The target is a DUF4417 domain-containing protein from Coriobacteriia.

Target sequence: MPIPTRWSPAFQQRIKRYATCRQKRTSMPSLSAYDVWHTRYYHGATYAGDYEMPIIQGTDKVPDQLIRFSDSRSPKRNNTDAWVVPYEHDTQIERVWNNAFKYEPSLLEHPGIISWDFSMYRNMPFGLQLWNCFRGRLLGSLHERLGGECIPNLRPTDSRGLLYSFDGLPTEASIAMGTLGNLINPDDRVFFKRFVNEAVKRLRPKNIIVYGRAPEQFFHTAYEAGVNVISFPTQAEIAHSRIEEAV

Starting minibinder sequence: NEKYRKIISGLRKKIKIVMQQLDDNENNPDDGLTPKQRAQRRKALEQQMIVLLKQTQKYKKKLQ

The structures and binding effects described here are all model predictions, and experiments might show something different.

## Trial 1: Position 53

Is swapping the binder's leucine 53 to tyrosine predicted to strengthen binding?

No, predicted binding is far weaker. Leu53, on the binder's second helix, nestles among the target's Pro105, Leu108 and Leu146. With tyrosine, the binder cannot be placed reliably, perhaps because a large ring with a polar tip fits this nonpolar patch poorly.

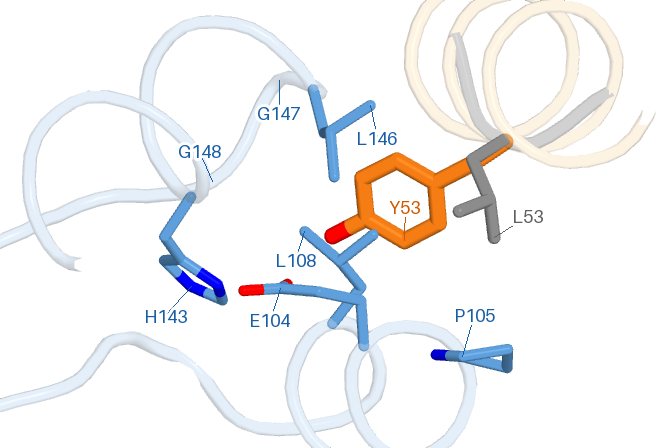
Leucine 53 (gray) to tyrosine (orange), overlaid on the earlier pose, with target residues including Pro105, Leu108 and Leu146 in blue. In every panel, a dashed line is a polar contact in that particular model; some don't hold up in repeat predictions, and the text doesn't count them.

## Trial 2: Positions 40 and 53

Would swapping glutamine 40 to alanine and leucine 53 to alanine disrupt predicted binding?

Yes, modelled binding is severely disrupted, and no dependable pose emerges. The binder's Gln40 has no lasting target contact, so the likelier cause is that alanine is too short to fill Leu53's space, though the swaps are not tested separately.

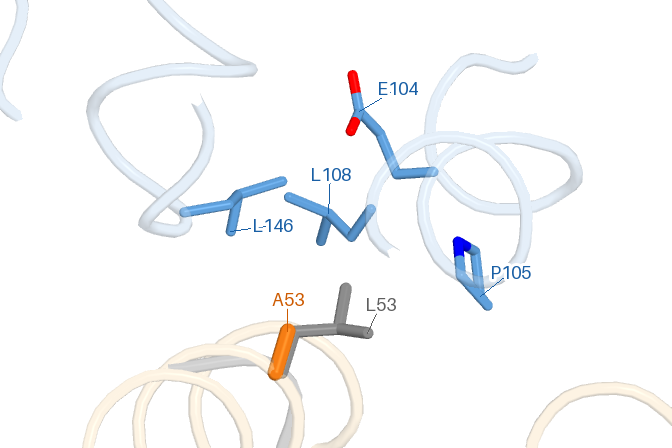
Leucine 53 to alanine, overlaid on the earlier pose beside target Pro105, Leu108 and Leu146.

## Trial 3: Positions 46 and 54

For predicted binding, is glutamate 46 to aspartate with lysine 54 to methionine an upgrade or a downgrade?

A downgrade. Asp46 keeps the salt bridge to target Arg40 and the contact with Phe101, but Met54 only grazes target Arg145 and Leu146, whereas lysine rests against Leu146. The binder shifts, bringing its Leu22 and Asp23 to target Lys102 while losing contacts with Leu108 and Leu146. Either swap could be responsible.

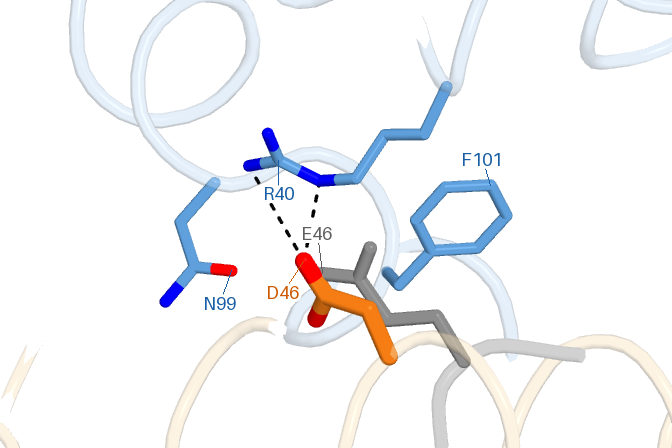
Glutamate 46 to aspartate, with target Arg40, Asn99 and Phe101.

## Trial 4: Positions 53 and 54

Are leucine 53 to proline and lysine 54 to arginine together expected to tighten binding?

No, binding is expected to be much weaker. Both original residues lean on target Leu146, and the variant's placement is uncertain. Proline, which tends to break helices, is a more plausible culprit than arginine, which keeps the positive charge.

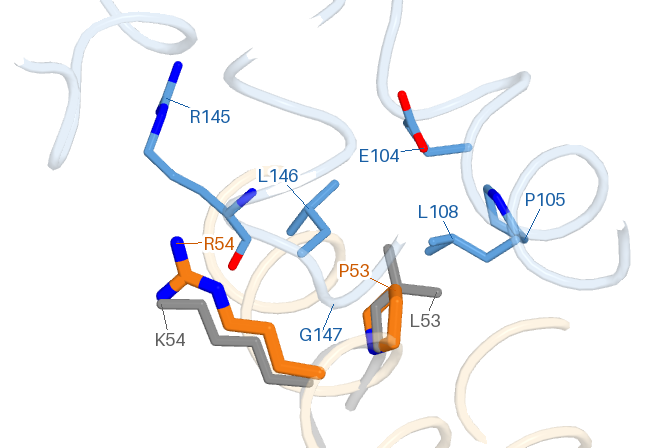
Leucine 53 to proline and lysine 54 to arginine, overlaid on the earlier pose near target Pro105, Leu108 and Leu146.

## Trial 5: Position 50

Would swapping isoleucine 50 to tyrosine disrupt modelled binding?

Yes, it is predicted to weaken. Tyrosine meets target Phe101 and Leu146 as isoleucine does, and the binder's Gln57 gains a hydrogen bond to the backbone of target Gly147. These contacts do not explain the loss; the bulkier ring may simply fit less well.

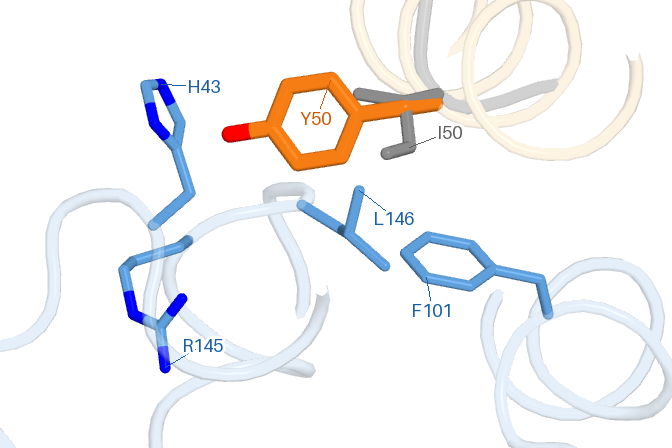
Isoleucine 50 to tyrosine near target Phe101 and Leu146, with the old binder overlaid on the new pose.

## Trial 6: Position 46

Is glutamate 46 to asparagine a predicted upgrade or downgrade for binding?

A large downgrade. Glu46 lies against target Arg40 and Phe101 and forms a salt bridge with the arginine. The variant has no trustworthy pose, plausibly because the shorter, neutral asparagine cannot supply that charge pairing.

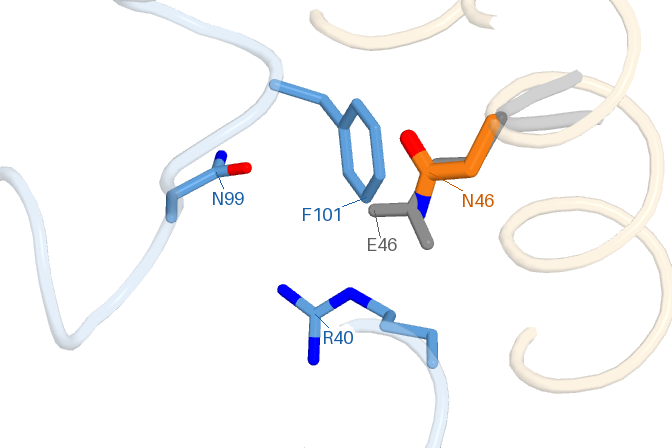
Glutamate 46 to asparagine, overlaid on the earlier pose beside target Arg40 and Phe101.

## Trial 7: Positions 57 and 61

Is the variant with glutamine 57 to phenylalanine and lysine 61 to tyrosine predicted to bind more strongly?

No, it is predicted to bind far more weakly. Gln57 and Lys61 form hydrogen bonds to the target backbone at Leu108 and Gly147, respectively. The variant cannot be positioned with confidence, suggesting that rigid rings suit this spot less than flexible polar chains, although neither swap is isolated.

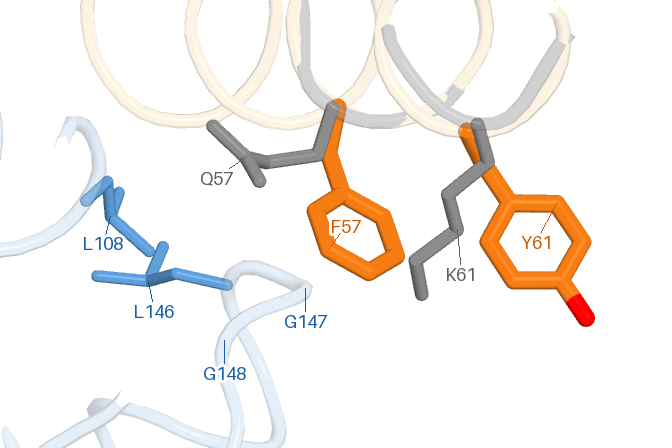
Glutamine 57 to phenylalanine and lysine 61 to tyrosine, overlaid on the earlier pose near target Leu108 and Gly147.

## Trial 8: Positions 12 and 49

Would arginine 12 to lysine with methionine 49 to leucine disrupt predicted binding?

No, predicted binding improves, and both swaps carry forward. Lys12, on the first helix, keeps the salt bridge to target Glu109. Leu49 retains methionine's contact with target Pro105 and adds Phe101, while the binder's Met19 now reaches target Lys102. Snugger nonpolar packing may explain the gain, but the credit belongs to the pair.

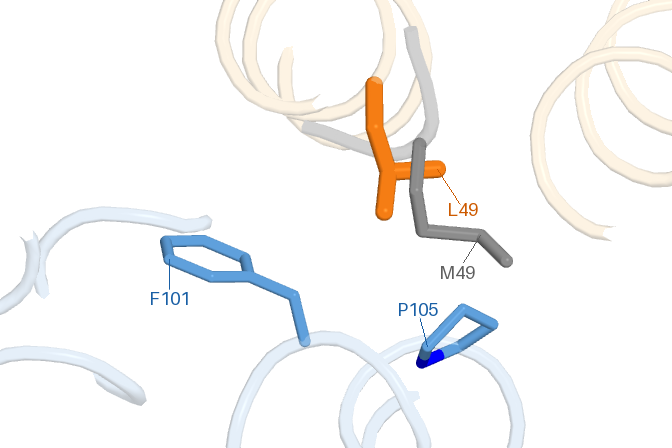
Methionine 49 to leucine, with target Phe101 and Pro105.

## Trial 9: Position 46

For modelled binding, is glutamate 46 to glutamine an upgrade or a downgrade?

A steep downgrade from the best design so far, leaving no reliable pose. Glutamine nearly matches glutamate in size but lacks its charge, which points to the salt bridge with target Arg40 as the important feature.

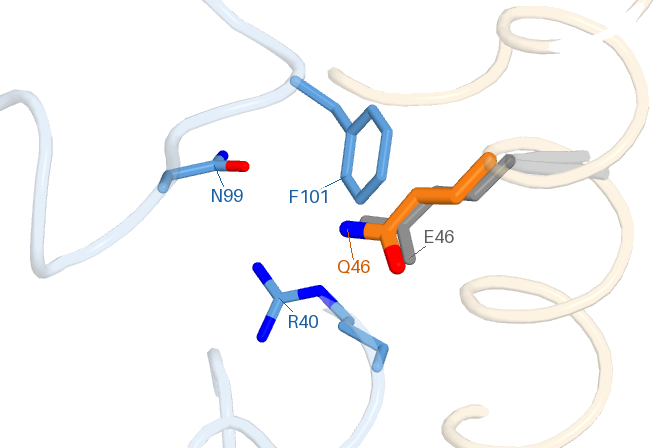
Glutamate 46 to glutamine, overlaid on the earlier pose beside target Arg40 and Phe101.

## Trial 10: Position 36

Is swapping lysine 36 to glutamate predicted to strengthen binding?

Yes, computed binding is stronger, and the swap is kept. Lys36 has no consistent target contact, and Glu36 only brushes target Ala33, too little to explain the gain. Reducing the binder's considerable positive charge may help.

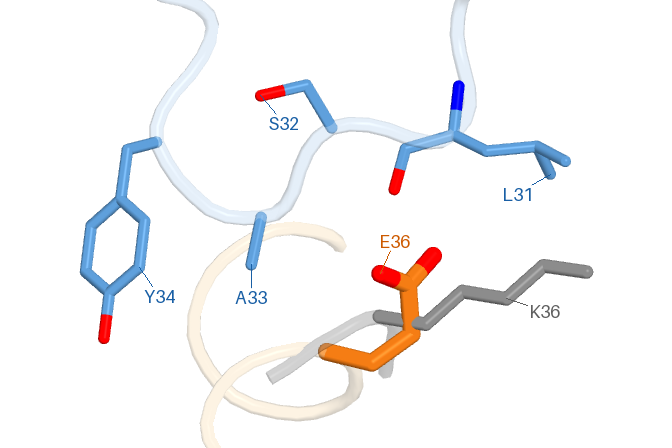
Lysine 36 to glutamate, with target Leu31, Ser32, Ala33 and Tyr34.

## Trial 11: Positions 36 and 42

Would glutamate 36 to tyrosine with arginine 42 to phenylalanine disrupt computed binding?

Yes, predicted binding weakens. Phe42 removes a positive charge close to target Arg40 and settles against that residue and Leu31, which looks helpful. Tyr36, however, gives up the negative charge and the faint contact with target Ala33. That may outweigh any benefit, but the two effects cannot be separated.

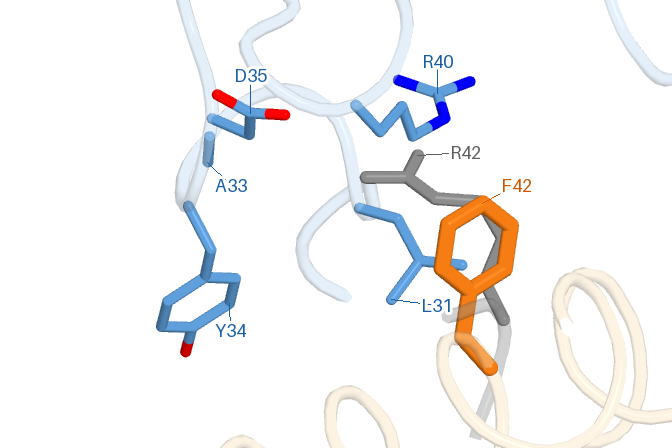
Arginine 42 to phenylalanine, with target Leu31, Ala33 and Arg40.

## Trial 12: Position 53

Is leucine 53 to proline alone a predicted upgrade or downgrade for binding?

A large downgrade. Leu53 sits against target Pro105 and Leu108 in the best design so far, while the proline variant finds no convincing placement. Proline is damaging even without the second swap of trial 4, probably by distorting the helix and removing leucine's packing.

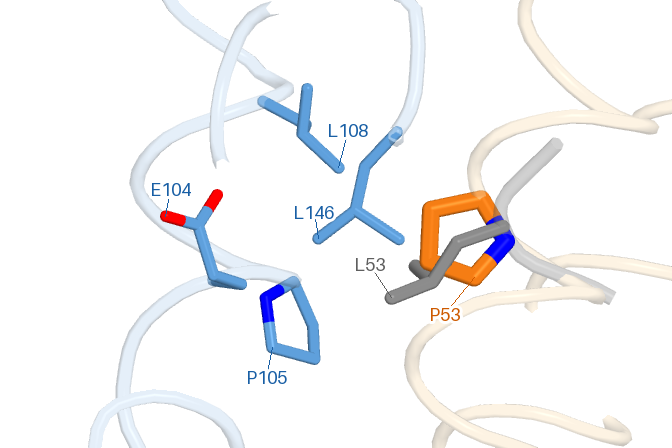
Leucine 53 to proline, overlaid on the earlier pose near target Pro105, Leu108 and Leu146.

## Trial 13: Position 43

Is the lysine 43 to aspartate variant expected to bind more strongly?

Yes, modelled binding strengthens, and the swap carries forward. Lys43 has no stable target contact at this stage. Asp43 lightly touches target Arg40, and the binder's Leu53 regains contact with target Leu146. Removing a positive charge near Arg40 plausibly eases repulsion.

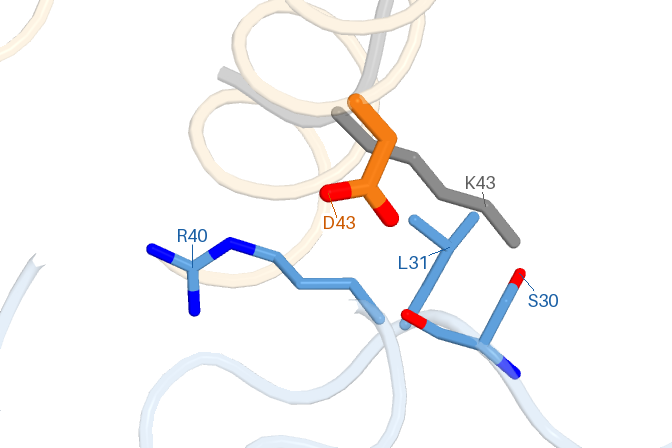
Lysine 43 to aspartate, with target Ser30, Leu31 and Arg40.

## Trial 14: Position 50

Would swapping isoleucine 50 to histidine disrupt predicted binding?

Yes, severely. Ile50 lies against target Phe101 and Leu146, whereas the histidine variant has no dependable pose. Together with the tyrosine result, this suggests that the greasy patch prefers a compact hydrocarbon side chain to a ring bearing polar atoms.

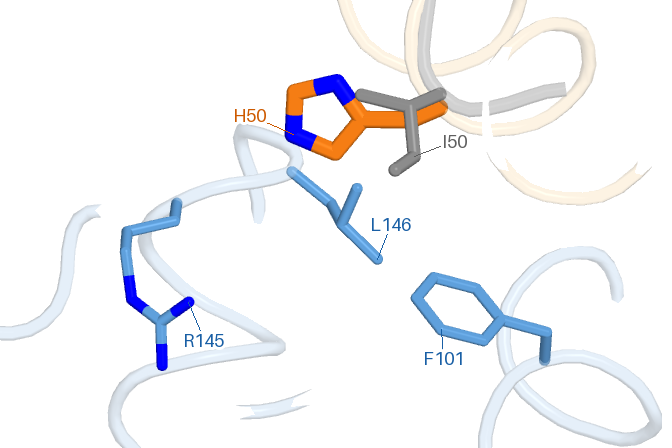
Isoleucine 50 to histidine, overlaid on the earlier pose beside target Phe101, Arg145 and Leu146.

## Trial 15: Positions 43 and 54

For predicted binding, is aspartate 43 to leucine with lysine 54 to glutamine an upgrade or a downgrade?

Neither; it is a sideways move, and the swaps are not kept. Leu43 makes fuller contact with target Arg40, while Gln54 stays against target Leu146 and adds a hydrogen bond to the backbone of Arg145. Position 43 may not need an acid, or the swaps may offset each other.

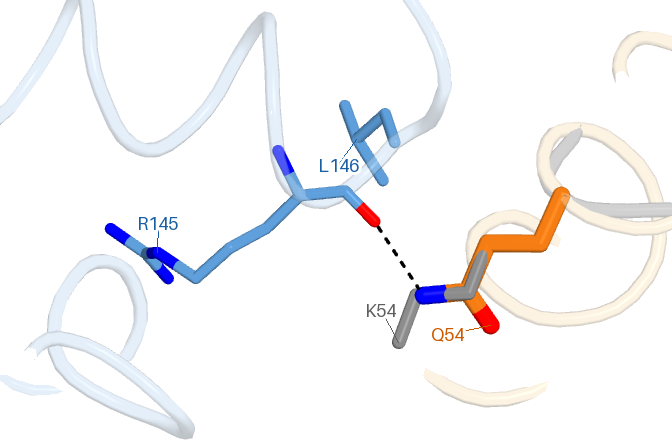
Lysine 54 to glutamine near target Arg145 and Leu146, with the old binder overlaid on the new pose.

## Trial 16: Position 19

Is swapping methionine 19 to serine predicted to strengthen binding?

No, predicted binding is comparable, and methionine stays. Met19 rests on target Lys102 and Pro105, while serine only skims Pro105. The binder's Leu53 loses contact with target Leu146, but its Glu26 gains a hydrogen bond to target Asn99, which may compensate.

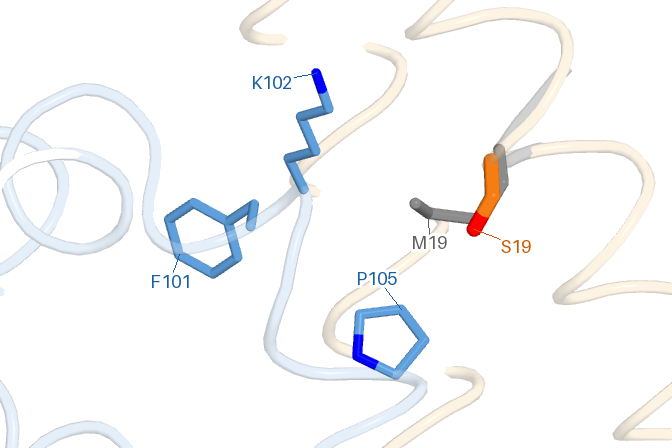
Methionine 19 to serine, with target Phe101, Lys102 and Pro105.

## Which design comes out best?

The design from trial 13 is predicted to bind far better than the start, with a confidently modelled interface. It combines arginine 12 to lysine, lysine 36 to glutamate, lysine 43 to aspartate and methionine 49 to leucine.

Final sequence: NEKYRKIISGLKKKIKIVMQQLDDNENNPDDGLTPEQRAQRRDALEQQLIVLLKQTQKYKKKLQ

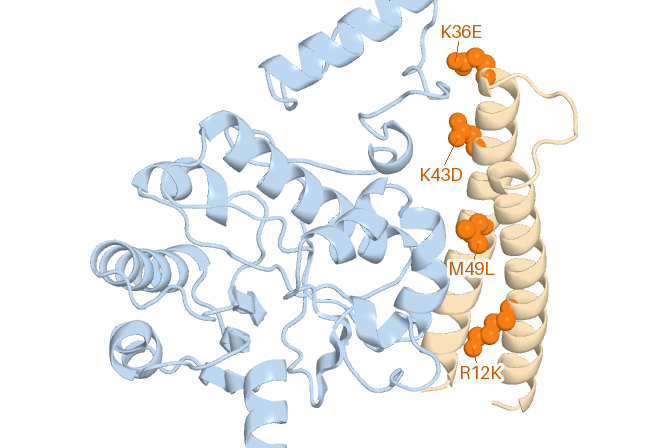
The final complex, with the target pale blue, the binder pale orange and side chains that differ from the start as orange spheres.

## What does this target want from a binder?

The predictions favor medium-sized nonpolar side chains on the binder's second helix, where Leu49, Ile50 and Leu53 cover target Phe101, Pro105, Leu108 and Leu146. They also favor glutamate at 46 to pair with target Arg40, and acids over lysine at the peripheral positions 36 and 43. In the best design, the binder's Lys12 and Lys60 pair with target Glu109, and its Gln57 lies against target Leu108 and Gly147. Binder position 19 appears more forgiving.

The predictions argue against neutral amides at binder position 46, tyrosine or histidine at 50, and aromatic rings at 57 and 61 together. At 53, they favor keeping leucine and avoiding alanine, tyrosine and proline.